Client: What is the target, and where does the binder sit?

Consultant: It is a gamma-butyrobetaine hydroxylase-like N-terminal domain-containing protein. The site spans its N-terminal stretch, a strand leading into a loop, and a helix tryptophan. The binder is an 88-residue minibinder that faces it with its second and third helices. All structures and outcomes here are computed, not measured.

Client: The target sequence is MQTPTNINLNKVKTLLTITFDKIDYPLSAEYLRVYSPSAEVVGHGKGQEILQLNKKNVTILRIQPTGNYAVILFFSDNHDSGIYSWSHLHKLALNHDKLWHKYLQRLKDAGHTYPQL

The starting binder is GAEEMRRIFADREREYEEAERLYGAAVGPDPELRSAEEQLRSAFAILRIFLRMLAPYSDEEERRRIFRHLVREFRRALRGFYRALRAA

Computed backbone of the complex, before any changes:
Amino acid sequence: MQTPTNINLNKVKTLLTITFDKIDYPLSAEYLRVYSPSAEVVGHGKGQEILQLNKKNVTILRIQPTGNYAVILFFSDNHDSGIYSWSHLHKLALNHDKLWHKYLQRLKDAGHTYPQL
Amino acid sequence: GAEEMRRIFADREREYEEAERLYGAAVGPDPELRSAEEQLRSAFAILRIFLRMLAPYSDEEERRRIFRHLVREFRRALRGFYRALRAA
């Protein structure tokens, strides 16, 4: 299990930088929100992920430890049901560009434009 | 307040550093000791991160409650480490 050595939230609460093995991984609040591990996002089985819309402007209001290896992120859109393990955060960090492009393609395939302002 | 939490953290930091020194001197591939060290390292990391970053976002009562909880979890992990070390 990889353990982060630091977590830093920027002043405007839009960017969470997590450090693994001396490498900083900037993860936007939007990215973390749309890939929340909560059942409301991942659904009830394989291939049943629920496409998250209109999250461009979400911020992280609060970060709460839970157990010894995870945090709960509290988002400005009142989403607080995702438990982000160190494993999950590391996976999101290492695969950021792939997962971000996958999300954008899912939006396009569902008939949405990005950004949705 | 914050000075007291920093003092308590400093004690935990010294305990963690000694445990890691002993771990580094341990010989052999003991999976239970390795697992106990991983849990201890994670418990220390979240305590340290909370003190540095997460605490400013909580009210005072909640901050104290979470901090005390994290200190208890660190102490539990530390005891588990020393049990595994003795058994190794």

Each mutant is compared with the parent, the best design so far. If the binder carried S42A, would its binding get stronger?

Consultant: Yes, it is predicted to get much stronger, and this becomes the parent. S42, in helix 2, hydrogen-bonds to the target's W86 and N68 backbone, whereas alanine packs on target Y69. Binder I46, I49 and F50 gain contacts, though R52 and M53 lose some. A small nonpolar side chain probably lets the helix seat better.

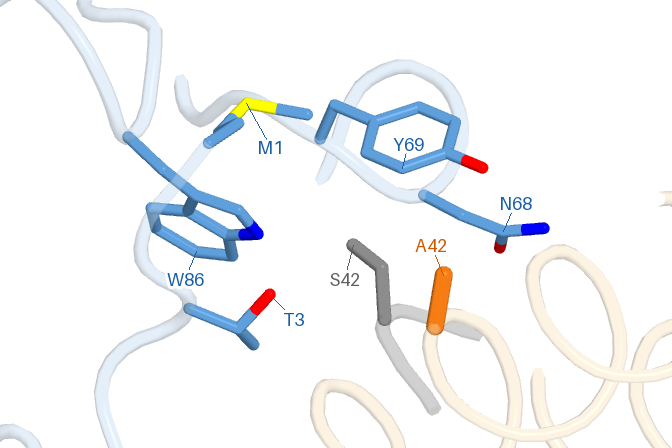
S42A near target T3, N68, Y69 and W86, with the old side chain gray, the new one orange and target residues blue. Only one of the repeated predictions is pictured each time, with dashes for its possible hydrogen bonds; the text counts only contacts that most of the models share.

Client: Should A42Y/P56E go into the affinity-maturation round?

Consultant: No; it seems to undermine predicted binding badly. Tyrosine keeps alanine's contact with target Y69 and adds T3 and W86, but the binder shifts. Glutamate loses proline's packing on target L9. The ring may be too bulky, though either swap could be responsible.

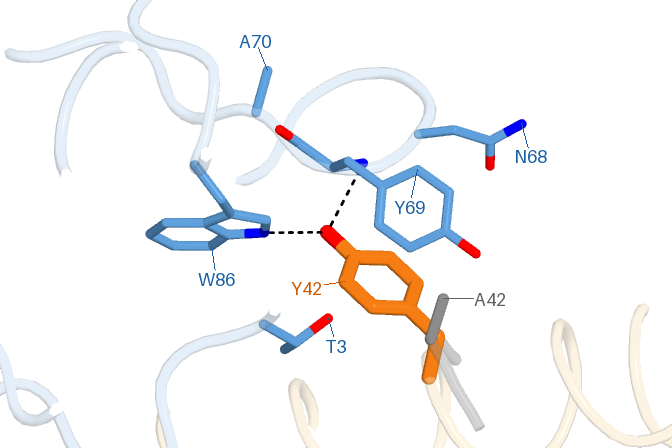
A42Y near target T3, N68, Y69 and W86.

Client: Is I46F/I49L/F50M a gain or a loss, in your view?

Consultant: Seemingly a large loss in the model. Along helix 2, F46 adds target G67 and V71, and L49 trades P4 for N6 and W86. But M50 keeps only P65, where phenylalanine also covers I63, Q64 and V71. The binder moves, and the swaps cannot be judged separately.

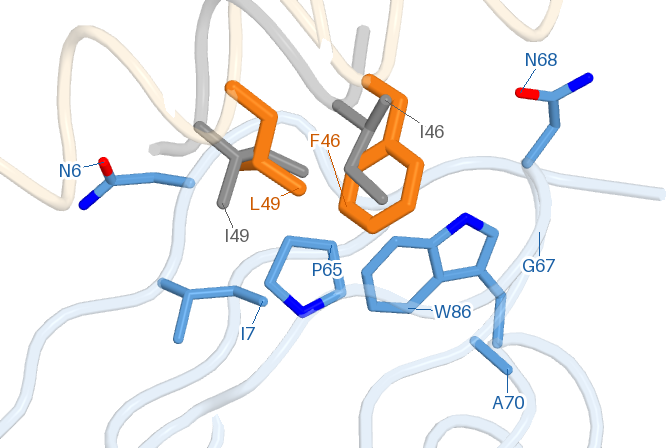
I46F and I49L near target N6, I7, P65, N68 and W86.

Client: Hypothetically, would A45G/R52K make the binder worse or better?

Consultant: Worse, by prediction. A45 and R52 only graze target T3 and N6, and their replacements make no lasting contact. The binder shifts, taking its F50 off target I63, Q64 and V71. Glycine may loosen the helix, but that is not tested alone.

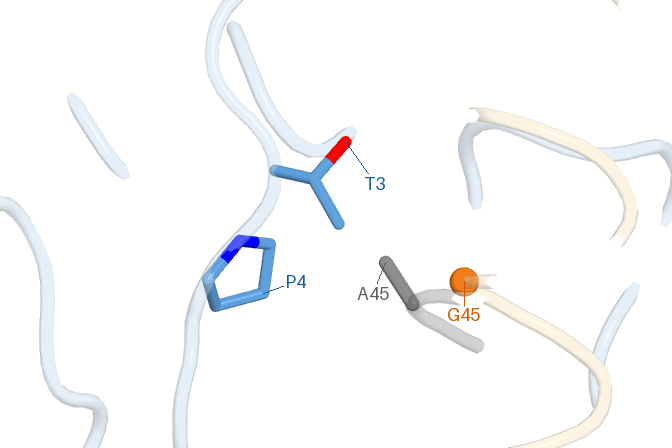
A45G near target T3 and P4.

Client: With I49L/M53F/P56Q, would binding get stronger?

Consultant: Yes, it is expected to, and this is the new parent. L49 keeps isoleucine's contacts with target P4 and I7 and adds N6 and W86. F53 extends methionine's packing on I7 and I63 to L9. Q56 replaces proline's packing on L9 with hydrogen bonds to its backbone and to N8. Fuller hydrophobic coverage with a polar partner at the edge may explain the joint gain.

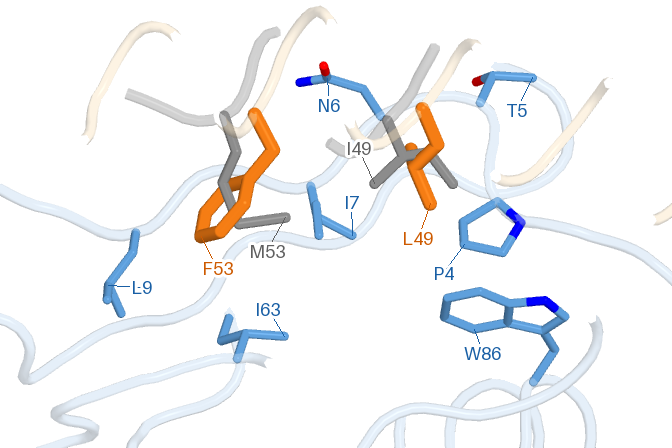
I49L and M53F near target P4, N6, I7, L9, I63 and W86.

Client: Should F53W go forward?

Consultant: No; it seems to cut modelled affinity sharply. Tryptophan leaves the target's I7, L9 and I63 to pack on N6 and hydrogen-bond to the T5 backbone. Binder L54 gains contacts, but F50 loses target I63 and V71. The larger ring apparently does not fit phenylalanine's place.

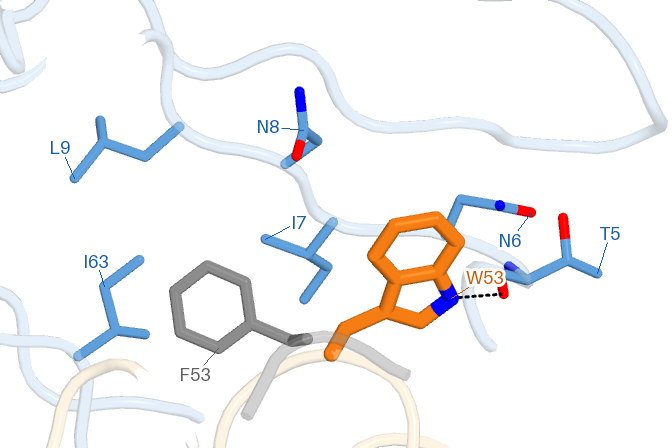
F53W near target T5, N6, I7, L9 and I63.

Client: Is F53M a gain or a loss?

Consultant: Seemingly a loss in predicted binding. Methionine holds target I7 and I63 but misses L9. This undoes just one of the last accepted swaps, so F53 does contribute, probably by spanning the patch without overfilling it.

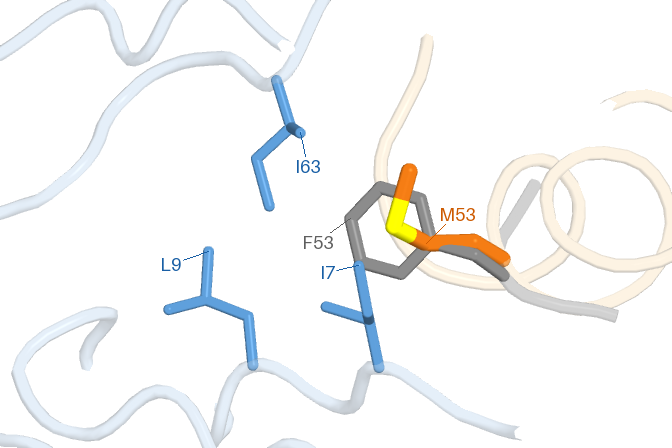
F53M near target I7, L9 and I63.

Client: Would A45L/L70M make it worse or better?

Consultant: Neither, as predicted, so the parent stays. Position 45 still packs on target T3, and position 70, in helix 3, on P65. The new side chains find no new partners.

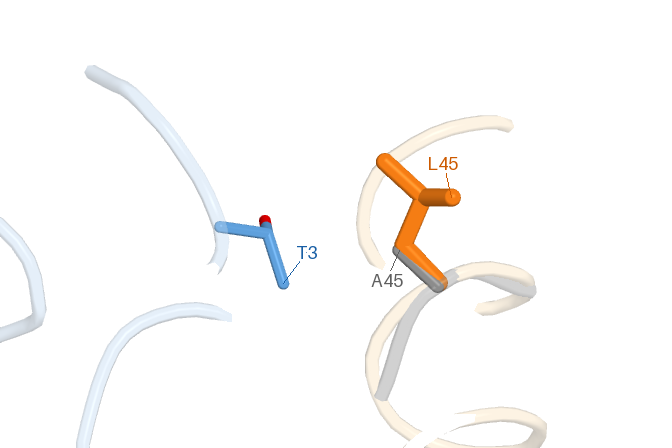
A45L beside target T3.

Client: If it carried A43M/L70I, would binding strengthen?

Consultant: No, it is predicted to weaken instead. Like alanine, M43 only brushes the target's N68 loop. I70 keeps leucine's contact with target P65, while binder I66 slides from P65 to R62. Isoleucine's branching near the backbone may disturb helix 3, but the contacts do not settle the cause.

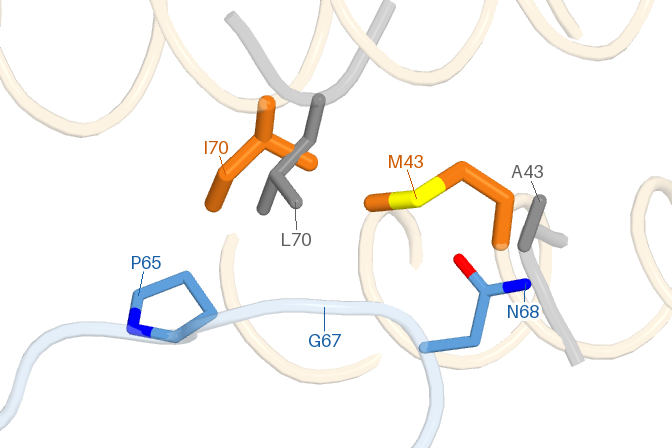
L70I and A43M near target P65, G67 and N68.

Client: Should I46A/Q56W go into the maturation round?

Consultant: No; predicted binding suffers greatly, and the binder cannot be placed reliably. In the parent, I46 packs on target P65, N68 and W86, and Q56 hydrogen-bonds to N8 and L9. Alanine presumably leaves a hollow, and tryptophan is a bulky substitute for an amide. Either could matter.

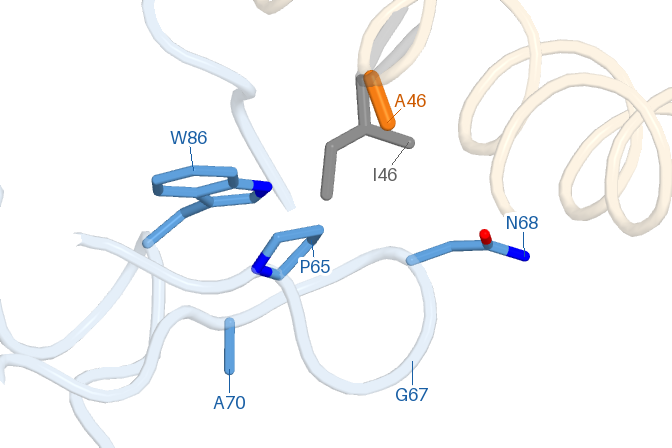
I46A, laid onto the parent's pose, near target P65, N68 and W86.

Client: How do you rate L49I/R65Y, gain or loss?

Consultant: Seemingly a heavy loss in the model. Isoleucine gains target T5 but gives up leucine's contact with W86, and binder A42, A45 and I46 each lose packing. Y65 removes a positive charge near target R62 without forming a stable contact. Leucine's shape may suit position 49 better, though the swaps are not separated.

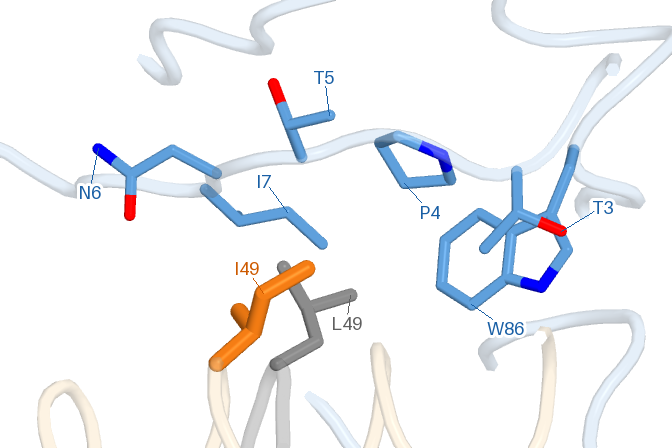
L49I near target P4, T5, N6, I7 and W86.

Client: Hypothetically, would F50M be worse or better?

Consultant: Worse, the prediction says. Phenylalanine touches target I7, I63, P65 and V71, and methionine only P65. A broad ring seems to bridge these nonpolar residues as a slim chain cannot. That may also explain part of the loss with I46F/I49L/F50M.

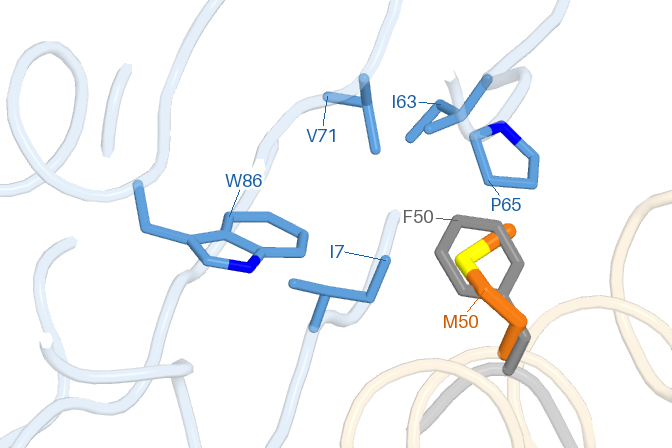
F50M near target I7, I63, P65 and V71.

Client: Would Q39D/H69Y strengthen binding?

Consultant: Yes, it is predicted to, and this becomes the parent. Q39 merely skims target N68 and Y69, whereas D39 hydrogen-bonds to that tyrosine. In binder helix 3, H69 has no lasting partner, but the binder's new Y69 packs on target P65 and hydrogen-bonds to the G67 backbone. Together they appear to secure the loop, and neither can take sole credit.

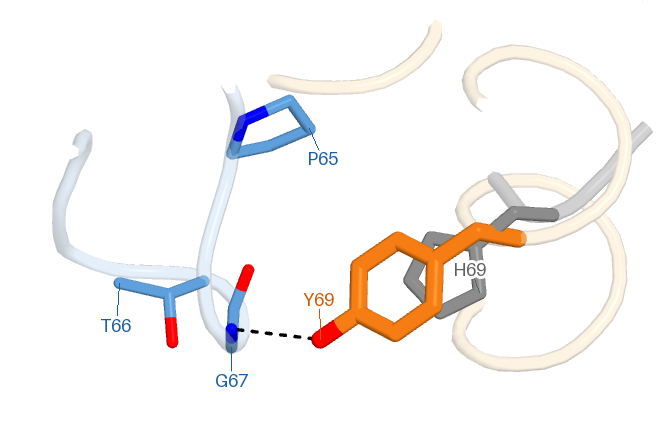
Binder H69Y near target P65, T66 and G67.

Client: Should Y57Q go forward?

Consultant: It is optional; predicted binding seems unaffected, and the parent stays. Y57, in a binder loop, hydrogen-bonds to the target's I63 backbone, and glutamine makes no persistent contact. That bond apparently adds little.

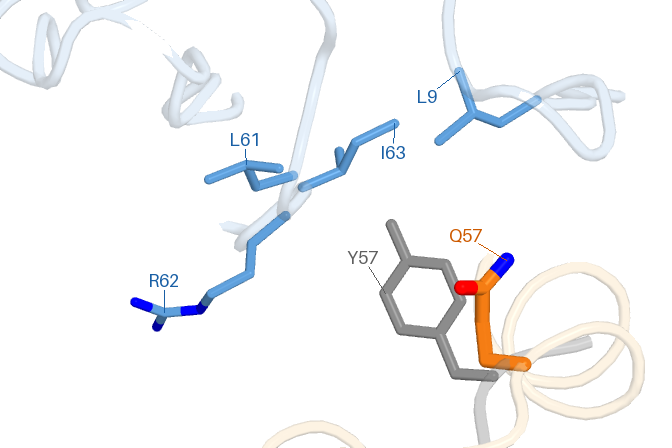
Y57Q near target L9, L61, R62 and I63.

Client: Is L49Q/E62L/R65D a gain or a loss?

Consultant: Seemingly a large predicted loss, with no dependable binding position. Q49 puts a polar group where leucine packs on target P4, N6, I7 and W86. L62 cannot form glutamate's salt bridge with target R62, while R65 has no steady contact to lose. The first two swaps are plausible causes, but neither is isolated.

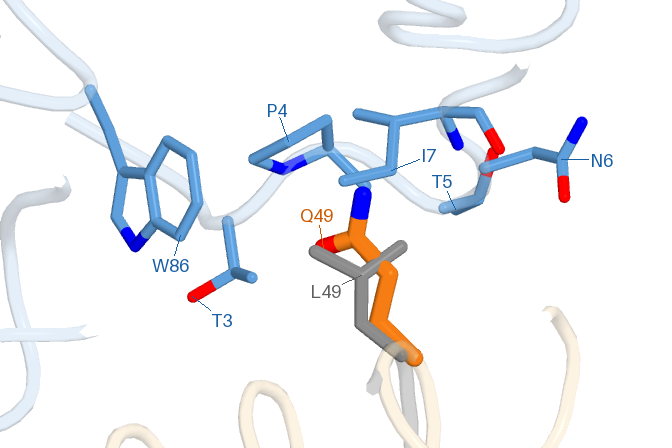
L49Q, laid onto the parent's pose, near target P4, N6, I7 and W86.

Client: Would I46N/Y69E make it worse or better?

Consultant: Much worse in the model, which leaves the binder's placement uncertain. I46 packs on target N68 and W86, and binder Y69 engages P65 and G67. A polar amide and a charged carboxylate are probably poor replacements for that nonpolar surface.

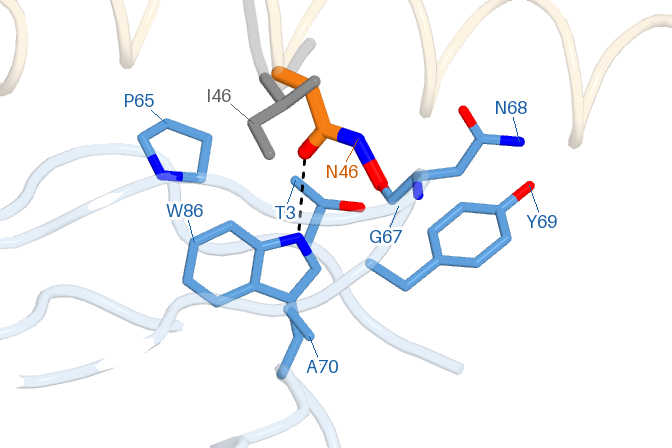
I46N near target P65, N68 and W86.

Client: If the binder carried D39V/F53M, would it bind more strongly?

Consultant: No, it is expected to weaken greatly. Valine cannot make aspartate's hydrogen bond to target Y69 and only grazes the loop, while methionine again misses L9. F53M alone costs less on the earlier parent, which suggests D39V adds to the damage.

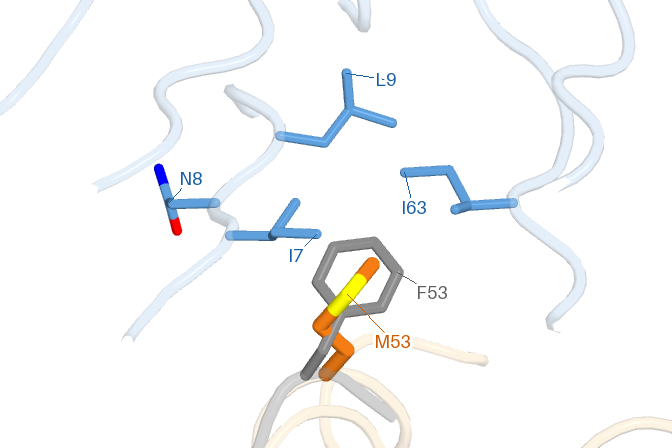
F53M near target I7, N8, L9 and I63.

Client: Should D39S/L70W go into the maturation round?

Consultant: No; it seems to undermine predicted binding severely, and no trustworthy arrangement emerges. Serine may be too short for aspartate's bond to target Y69, and tryptophan may crowd P65, where leucine packs. Both explanations are guesses.

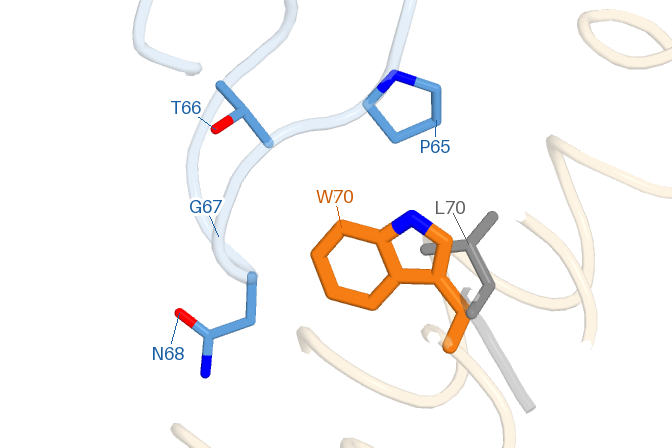
L70W near target P65, T66, G67 and N68.

Client: Which design is best overall?

Consultant: The one carrying Q39D/S42A/I49L/M53F/P56Q/H69Y. It is predicted to bind far better than the start, with a confidently modelled interface.

Its sequence is GAEEMRRIFADREREYEEAERLYGAAVGPDPELRSAEEDLRAAFAILRLFLRFLAQYSDEEERRRIFRYLVREFRRALRGFYRALRAA

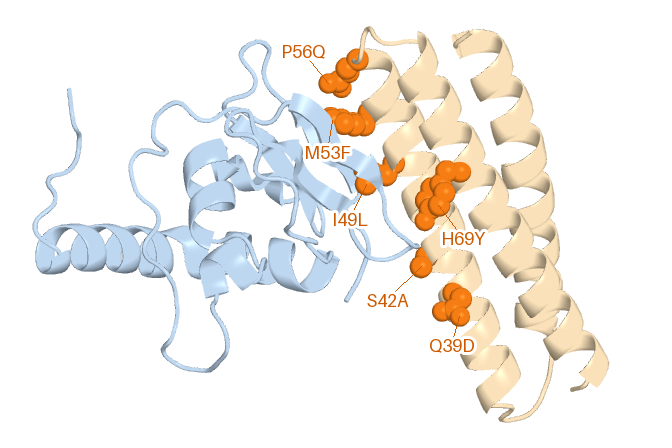
The final complex, with the target pale blue, the binder pale orange and side chains that differ from the start as orange spheres.

Client: What does this target want from a binder?

Consultant: The predictions favor a closely fitted hydrophobic face on helix 2. The clearest evidence is for alanine at binder position 42 against target Y69, phenylalanine at 50 across I7, I63, P65 and V71, and phenylalanine at 53 over I7, L9 and I63. Combined swaps also support isoleucine at 46 and leucine at 49, both against target W86.

Around that core, they favor hydrogen-bonding partners: binder D39 for target Y69, Q56 for N8, and the binder's Y69 for the G67 backbone, with its ring on P65. The best design also keeps binder R52 against target T5 and N6, E62 paired with R62, and I66 and L70 on P65, though their separate value is untested. Positions 45 and 57 look more forgiving, and 70 appears to accept methionine.

The predictions argue against serine at 42, methionine at 50 or 53, and tryptophan at 53. Less certainly, they disfavor bulky rings at 42, 46, 56 and 70, polar residues at 46 or 49, alanine at 46, glycine at 45, and giving up the aspartate at 39.